User: The target is a flagellar brake protein from Oceanospirillaceae.

Target sequence: MHEMEASSEMLLESHFIWHEIRVGDLITLEANLEDDGLLLLSHDRPYQVLAKLDLAPGNQVFVVQSDITGDLVYVHPFLVASYDNSPDPSPVM

Starting antibody Fv, numbered sequentially along each chain: VH: QVQLQESGPGLVKPSETLSLTCTVSGHSVSDNSWHWVRQAPGKGLEWLGVIGPGGLTRYNTPFTSRLTISVDTSKNQFSLKLSSVTAADTAVYYCARSRKFSFPHWGQGTLVTVSS VL: EIVLTQSPDFQSVTPKEKVTITCRASQSVGKNLHWYQQKPDQSPKLLIKHASTLQSGIPSRFSGSGSGTDFTLTINSLEAEDAATYYCQQSYRFRSTFGQGTKLEIK

Structure prediction before any mutation:
Amino acid sequence: MHEMEASSEMLLESHFIWHEIRVGDLITLEANLEDDGLLLLSHDRPYQVLAKLDLAPGNQVFVVQSDITGDLVYVHPFLVASYDNSPDPSPVM
Amino acid sequence: QVQLQESGPGLVKPSETLSLTCTVSGHSVSDNSWHWVRQAPGKGLEWLGVIGPGGLTRYNTPFTSRLTISVDTSKNQFSLKLSSVTAADTAVYYCARSRKFSFPHWGQGTLVTVSS
Amino acid sequence: EIVLTQSPDFQSVTPKEKVTITCRASQSVGKNLHWYQQKPDQSPKLLIKHASTLQSGIPSRFSGSGSGTDFTLTINSLEAEDAATYYCQQSYRFRSTFGQGTKLEIK
Repeated sequence: MHEMEASSEMLLESHFIWHEIRVGDLITLEANLEDDGLLLLSHDRPYQVLAKLDLAPGNQVFVVQSDITGDLVYVHPFLVASYDNSPDPSPVM
Repeated sequence: QVQLQESGPGLVKPSETLSLTCTVSGHSVSDNSWHWVRQAPGKGLEWLGVIGPGGLTRYNTPFTSRLTISVDTSKNQFSLKLSSVTAADTAVYYCARSRKFSFPHWGQGTLVTVSS
Repeated sequence: EIVLTQSPDFQSVTPKEKVTITCRASQSVGKNLHWYQQKPDQSPKLLIKHASTLQSGIPSRFSGSGSGTDFTLTINSLEAEDAATYYCQQSYRFRSTFGQGTKLEIK
């Protein structure tokens, strides 16, 4: 039996991305994010995570602001290509 | 302050199961991603796998059939079991905590020797 | 599997000189590349995270650069305490691999 389903890998990767990225982190995307042909987020620049929403099981999203429209845009964790430039959180006491 | 300490037998016979525990202090094991990394004598670092929140695991490809990583939240520990060991599994074993998938926190390491 | 190849394997270096170590990935890892220092009988120590971000407490003589497949660790003025083995680590898609290591010695 094959264990390596594309969707199961996507969910597992999304789980790790979701828990490691925090509000204030900069993320870049694997591809442009569009809505009805309107470009909202470009893959060639970073976006700051403004919030993390746990909307439903399997539907966890980051919130960023489009540099093109000014709108808040949901980003699924699987779309994240990289992240960097965030300060470490406070040490555990 | 996060601290990690590996524990377990230093000598394991071939074909048996290598079993190690990492005790975590200063932070909850439930809310983080925890890794095992090993280093054979005189060799480089080799990532073995991770266990994340919710108990989800990801293993390095050569180990998928032999490796199990698990968490014991009541003891604030996570563990490694590596079955069917050979001399090639002789190494220093480290536990580590990841932050954004880099490893800022490591245990001291424990040598496990596989010998008959 | 993403293979990381470091260069050189070994380098003998005079104090105060600039040292450059490279790490080449077999496919793009974006900025998901990190650098570690390891001294004999010690755990690895994180130096640089996400290609270029200096870890807290690490001296500013260490810096990192690169993106995609080609990455560089630089020690701008080598000190005797920097004699160690250096490793790169990639974390793209949450399956880590390490480079084979670069051992630095002091002449």

Model: All structures and binding outcomes here are predictions, with no measurements behind them.

User: Quick check on heavy Phe101 to Tyr, in CDR-H3: gain, loss, or wash?

Model: The starting design has no reliable placement on the target, so Phe101's contacts are unknown. The mutation is a predicted loss. The variant cannot be placed either, leaving the cause open.

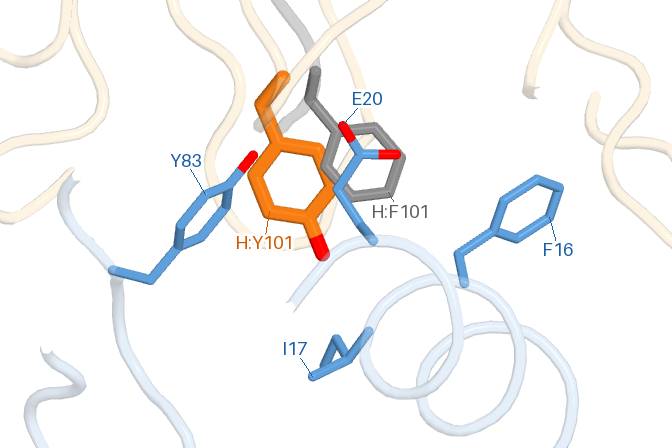
Heavy Phe101 to Tyr, with the old side chain gray, the new one orange, and target Phe16, Ile17, Glu20 and Tyr83 blue. Here and below, any dashes link polar atoms that lie close in one sampled model; only those that persist from model to model count as bonds in the text.

User: Take heavy Thr57 to Met in CDR-H2 with heavy Ser98 to Asn in CDR-H3. Which binds more tightly, this variant or the start?

Model: The start, by prediction. Neither docks convincingly, so contacts cannot explain the difference.

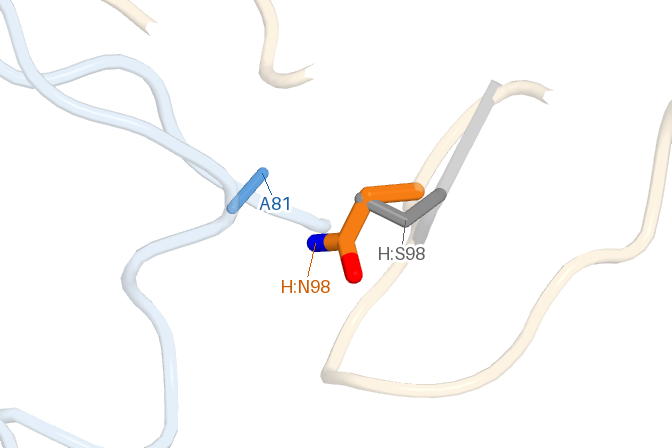
Heavy Ser98 to Asn near target Ala81, with the old binder laid onto the new pose.

User: Is heavy Ser98 to His with heavy Arg99 to Asp, both in CDR-H3, stronger or weaker than the start?

Model: Weaker, as modelled. The pair adds bulk and reverses a charge, but the binding geometry remains uncertain, and neither mutation can be singled out.

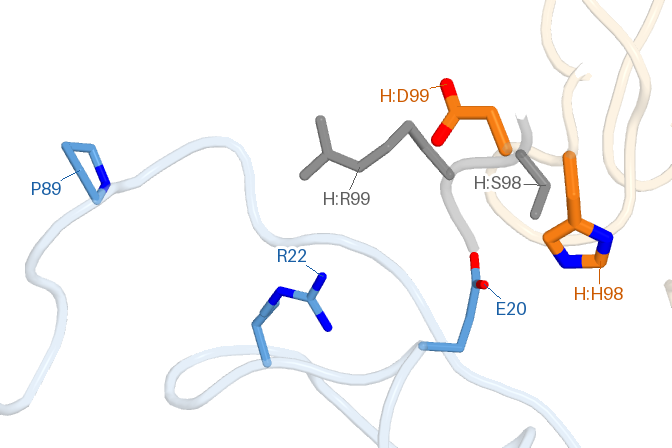
Heavy Ser98 to His and Arg99 to Asp, with target Glu20, Arg22 and Pro89.

User: How does binding shift, if at all, with light Phe94 to Thr in CDR-L3?

Model: Predicted binding shifts sharply upward, making this the best design so far. The antibody now has a well-defined pose, with Thr94 against Phe16 and Ile17 on a target helix. This spot may suit a side chain that combines packing surface with a polar group.

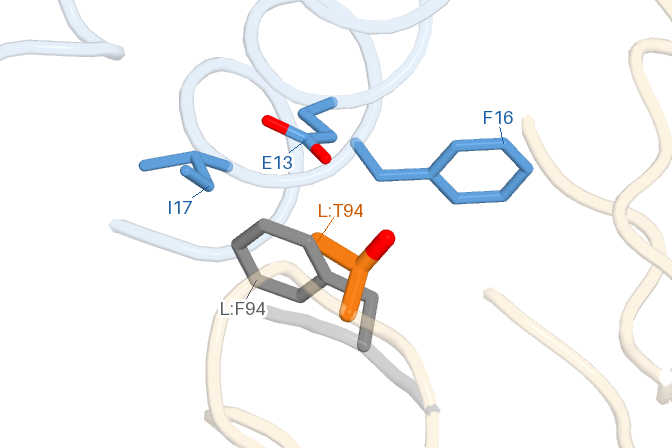
Light Phe94 to Thr, with target Glu13, Phe16 and Ile17.

User: With Thr94 carried forward, heavy Phe101 rests against target Phe16, Glu20 and Tyr83. Does Phe101 to Lys improve or spoil binding?

Model: It seems to do neither in the predictions, so Phe stays. Lysine keeps only the Tyr83 contact, but the pose shifts. Among other exchanges, heavy Ser98 loses a hydrogen bond to target Glu20 while heavy Lys100 gains a salt bridge to target Asp84. The changes may cancel out.

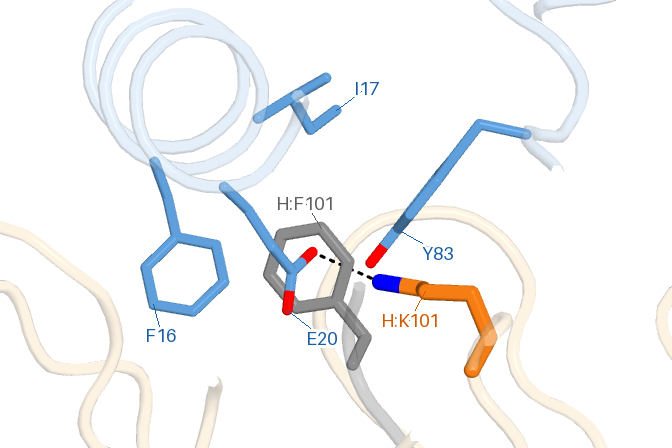
Heavy Phe101 to Lys, with target Phe16, Ile17, Glu20 and Tyr83.

User: Light Arg95 in CDR-L3 forms a salt bridge with target Glu9. Arg95 to His: gain, loss, or wash?

Model: A predicted wash, and Arg stays. Histidine makes no lasting target contact, but light Arg93 gains packing against target Glu30, which may compensate.

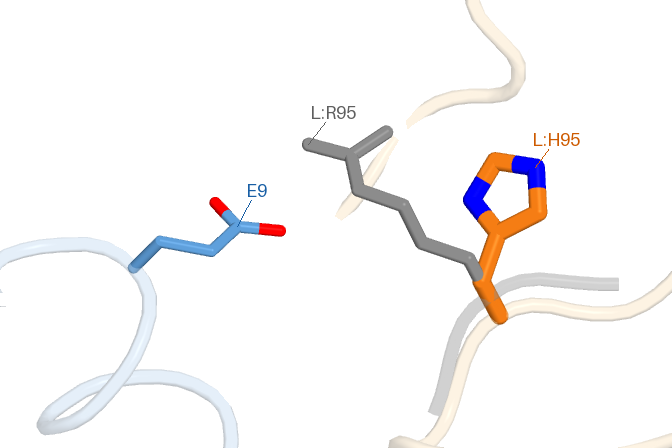
Light Arg95 to His, with target Glu9.

User: Heavy Arg58 in CDR-H2 forms salt bridges with target Glu9 and Glu13 and lies against Leu12 and Phe16. Which binds more tightly, Arg58 to Gly or the best design so far?

Model: The best design so far is expected to. Glycine only grazes target Leu12 and Phe16, and light Thr94 loses touch with target Ile17. The acidic helix probably favors arginine's charge and reach.

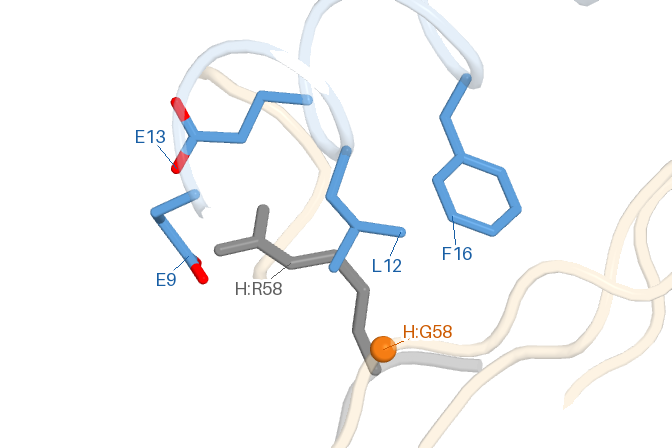
Heavy Arg58 to Gly, with target Glu9, Leu12, Glu13 and Phe16.

User: Heavy Lys100 in CDR-H3 pairs with target Asp25, hydrogen-bonds to Asn85 and, through its backbone, to Glu20 and Tyr83, and sits near the like-charged Arg22. Is Lys100 to Arg stronger or weaker?

Model: About on par, as computed, so it is not kept. Arginine retains the bonds to target Asp25 and Glu20 and trades the Tyr83 and Asn85 contacts for packing against Arg22. Keeping the charge likely preserves both the attraction and the repulsion.

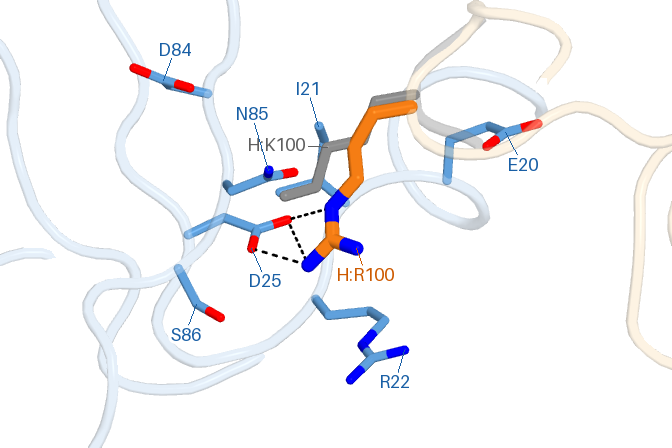
Heavy Lys100 to Arg, with target residues including Glu20, Arg22, Asp25 and Asn85.

User: Starting from those same lysine contacts, and Phe101's with target Phe16, Glu20 and Tyr83, how does binding shift with heavy Lys100 to Ser plus heavy Phe101 to Val?

Model: Upward in the predictions, and both are carried forward. Both new residues touch target Tyr83, and Ser100 hydrogen-bonds to target Asn85. The Asp25 salt bridge goes, while the backbone of heavy Asp31 gains a hydrogen bond to target Arg22. Less repulsion near Arg22, or a slimmer loop, may help, but the credit cannot be divided.

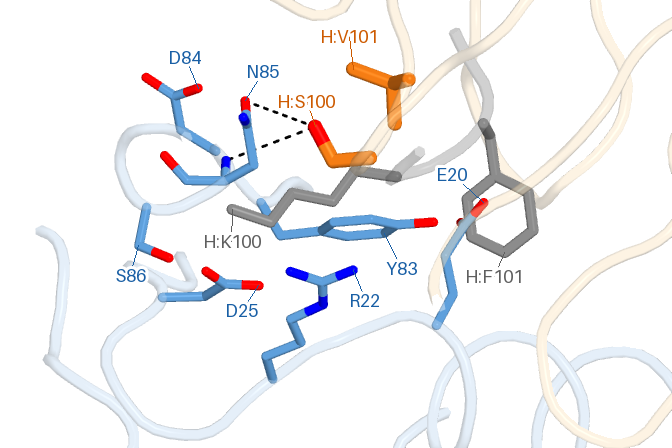
Heavy Lys100 to Ser and Phe101 to Val, with target residues including Arg22, Asp25, Tyr83 and Asn85.

User: In CDR-H2, heavy Leu56 touches target His15, Phe16 and His19, while heavy Arg58 now pairs with target Glu9 and touches Phe16. Does Leu56 to Thr with Arg58 to Tyr improve or spoil binding?

Model: It is predicted to spoil it badly. Threonine keeps the same neighbors, and tyrosine lies along the helix, replacing the salt bridge with a hydrogen bond. Heavy Asp31 and Pro53 lose contacts, though the light chain gains hydrogen bonds. Losing charge and hydrophobic surface may outweigh the new contacts.

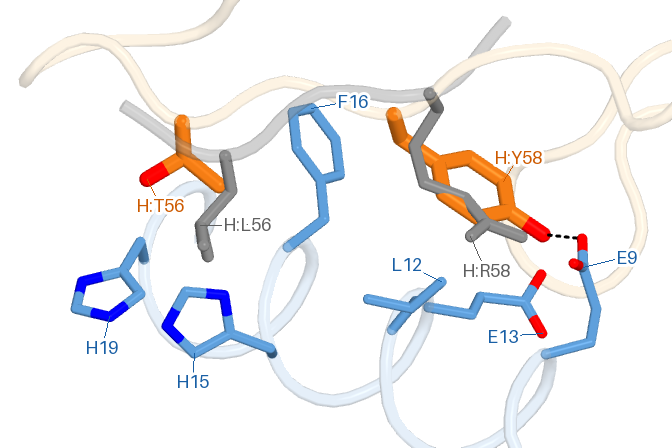
Heavy Leu56 to Thr and Arg58 to Tyr, with target Glu9, Leu12, Glu13, His15, Phe16 and His19.

User: Heavy His27 in CDR-H1 has no stable target contact, and light Thr94 touches target Glu13, Phe16 and Ile17. His27 to Phe with Thr94 to Gly: gain, loss, or wash?

Model: A computed loss. Phe27 also makes no lasting contact, and Gly94 merely brushes target Phe16. Lost packing at light 94 is the likelier cause, although the pair does not isolate it.

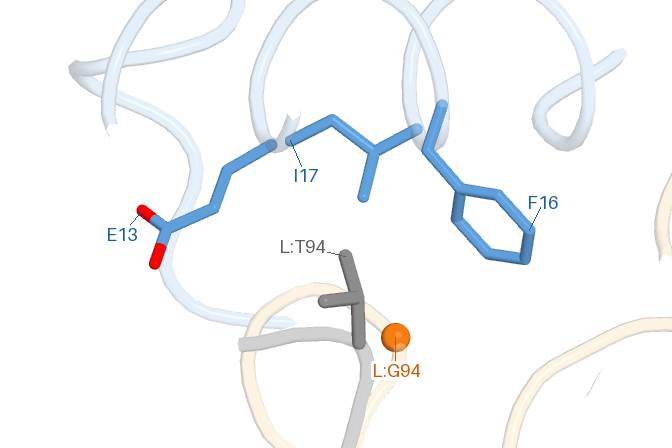
Light Thr94 to Gly, with target Glu13, Phe16 and Ile17.

User: Heavy Val50 in CDR-H2 touches target Phe16. Light Arg93 in CDR-L3 pairs with target Glu30, lies against Glu13 and Phe78, and hydrogen-bonds to Phe78's backbone. Which binds more tightly, Val50 to Trp with Arg93 to Asn, or the best design so far?

Model: The best design so far, by a wide predicted margin. The variant no longer docks reliably. Tryptophan may crowd target Phe16, and asparagine lacks arginine's length and charge; either could be responsible.

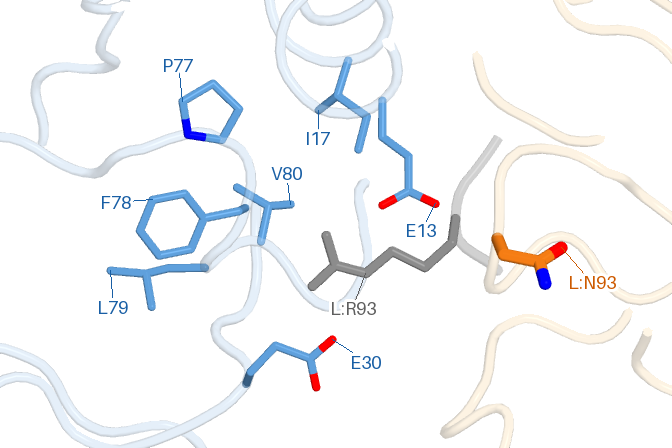
Light Arg93 to Asn laid onto the earlier design's pose, with target residues including Glu13, Glu30 and Phe78.

User: Next to that arginine, light Tyr92 hydrogen-bonds to target Glu30 and touches Ala81. Is light Tyr92 to Val with light Arg93 to Lys stronger or weaker?

Model: Weaker, by prediction. Valine loses target Glu30 and hardly reaches Ala81. Lysine keeps the Glu30 salt bridge and Glu13 contact but loses target Phe78. This suggests that charge alone cannot replace the pair's hydrogen bonds and packing.

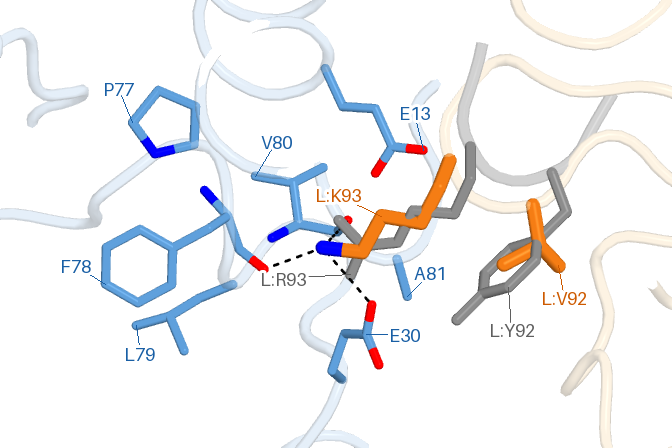
Light Tyr92 to Val and Arg93 to Lys, with target residues including Glu13, Glu30, Phe78 and Ala81.

User: Heavy Arg99 pairs with target Asp88, hydrogen-bonds to Ser86 and Pro87's backbone, and touches Arg22 and Asn85. How does binding shift with Arg99 to Lys?

Model: Modelled binding shifts downward. Lysine touches only target Asn85, and heavy Asp31 loses its bond to target Arg22. Arginine's branched guanidinium group probably supports a network that a single amine cannot.

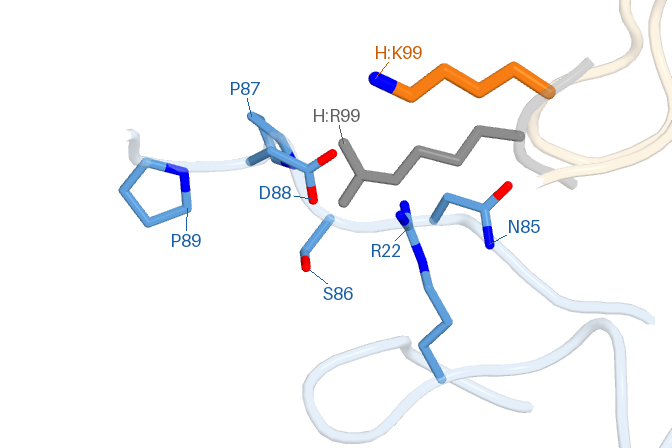
Heavy Arg99 to Lys, with target residues including Arg22, Asn85, Ser86, Pro87 and Asp88.

User: Light Arg95 still pairs with target Glu9. Does Arg95 to Tyr improve or spoil binding?

Model: It is expected to spoil it. Tyrosine finds no stable partner, and light Thr94 loses contact with target Glu13. Histidine gave up the same salt bridge without clear cost in an earlier design, so the disturbed neighbor or a lack of compensation may matter here.

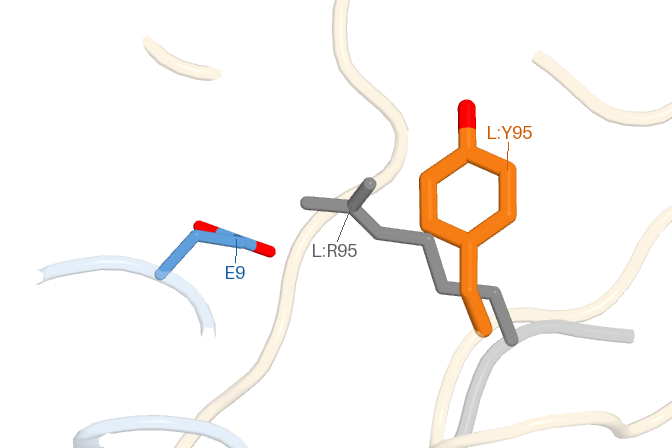
Light Arg95 to Tyr, with target Glu9.

User: Heavy Arg58 and light Arg93 form salt bridges with target Glu9 and Glu30, respectively. Arg58 to Trp with Arg93 to Tyr: gain, loss, or wash?

Model: A large predicted loss, leaving no trustworthy pose. Neutral rings probably make poor substitutes for flexible, positive side chains at these acidic sites, though each mutation's share is unknown.

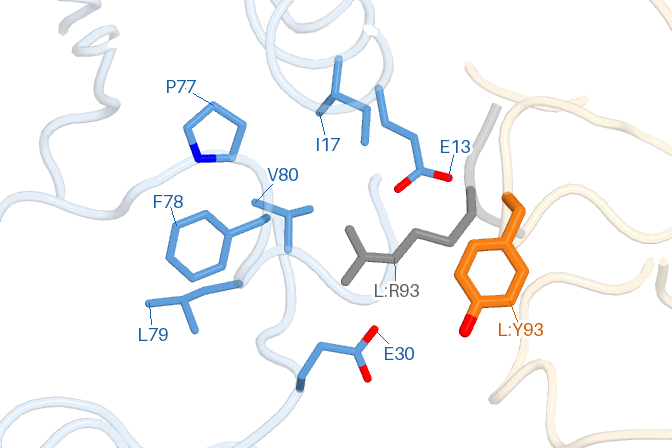
Light Arg93 to Tyr laid onto the earlier design's pose, with target residues including Glu13, Glu30 and Phe78.

User: Light Thr94 sits against target Glu13, Phe16 and Ile17. Which binds more tightly, Thr94 to Tyr or the best design so far?

Model: The variant does in the predictions, and it is kept. Tyrosine holds all three contacts and adds a hydrogen bond to target Glu13, which also regains its salt bridge with heavy Arg58. Heavy Arg99 trades bonds to target Asp88 and Ser86's backbone for contacts with Glu20. Since phenylalanine fared poorly here, the hydroxyl may matter more than size, although CDR-H3 has also changed since then.

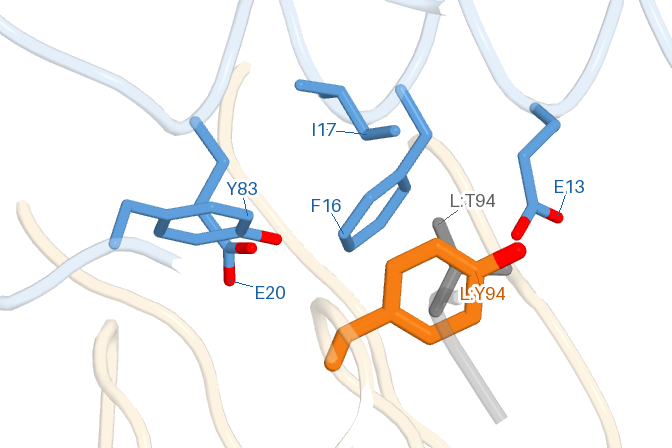
Light Thr94 to Tyr, with target Glu13, Phe16, Ile17, Glu20 and Tyr83.

User: Which design is best overall?

Model: The one with heavy Lys100 to Ser, heavy Phe101 to Val and light Phe94 to Tyr, reached by way of Thr. It has a confidently modelled interface and is predicted to bind far better than the start.

Final sequence: VH: QVQLQESGPGLVKPSETLSLTCTVSGHSVSDNSWHWVRQAPGKGLEWLGVIGPGGLTRYNTPFTSRLTISVDTSKNQFSLKLSSVTAADTAVYYCARSRSVSFPHWGQGTLVTVSS VL: EIVLTQSPDFQSVTPKEKVTITCRASQSVGKNLHWYQQKPDQSPKLLIKHASTLQSGIPSRFSGSGSGTDFTLTINSLEAEDAATYYCQQSYRYRSTFGQGTKLEIK

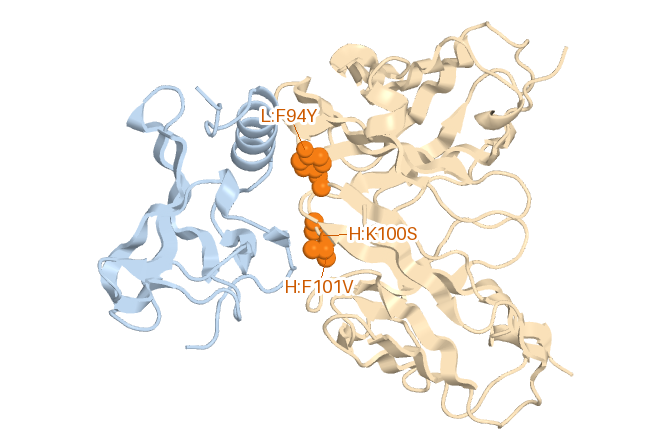
The whole final complex, with the target pale blue, the binder pale orange, and side chains that differ from the start as orange spheres.

User: What does this target want from a binder?

Model: The predictions favor arginines facing its acidic residues: heavy 58 at target Glu9 and Glu13, light 93 at target Glu13 and Glu30, heavy 99 at target Asp25 and, less decisively, light 95 at target Glu13.

They also favor covering target Phe16, with hydrophobic heavy Val50 and Leu56 and a hydroxyl-bearing residue at light 94, preferably tyrosine. Light Tyr92 adds a hydrogen bond to target Glu30. Smaller residues do well together at heavy 100 and 101, where Ser100 joins light Lys49 and His50 around target Asp84.

The predictions argue against glycine at heavy 58 or light 94, phenylalanine at light 94, tyrosine at light 95 and lysine at heavy 99. Variants with an aromatic at heavy 58 or any replacement of light Arg93 also fare worse, though each carries a second mutation.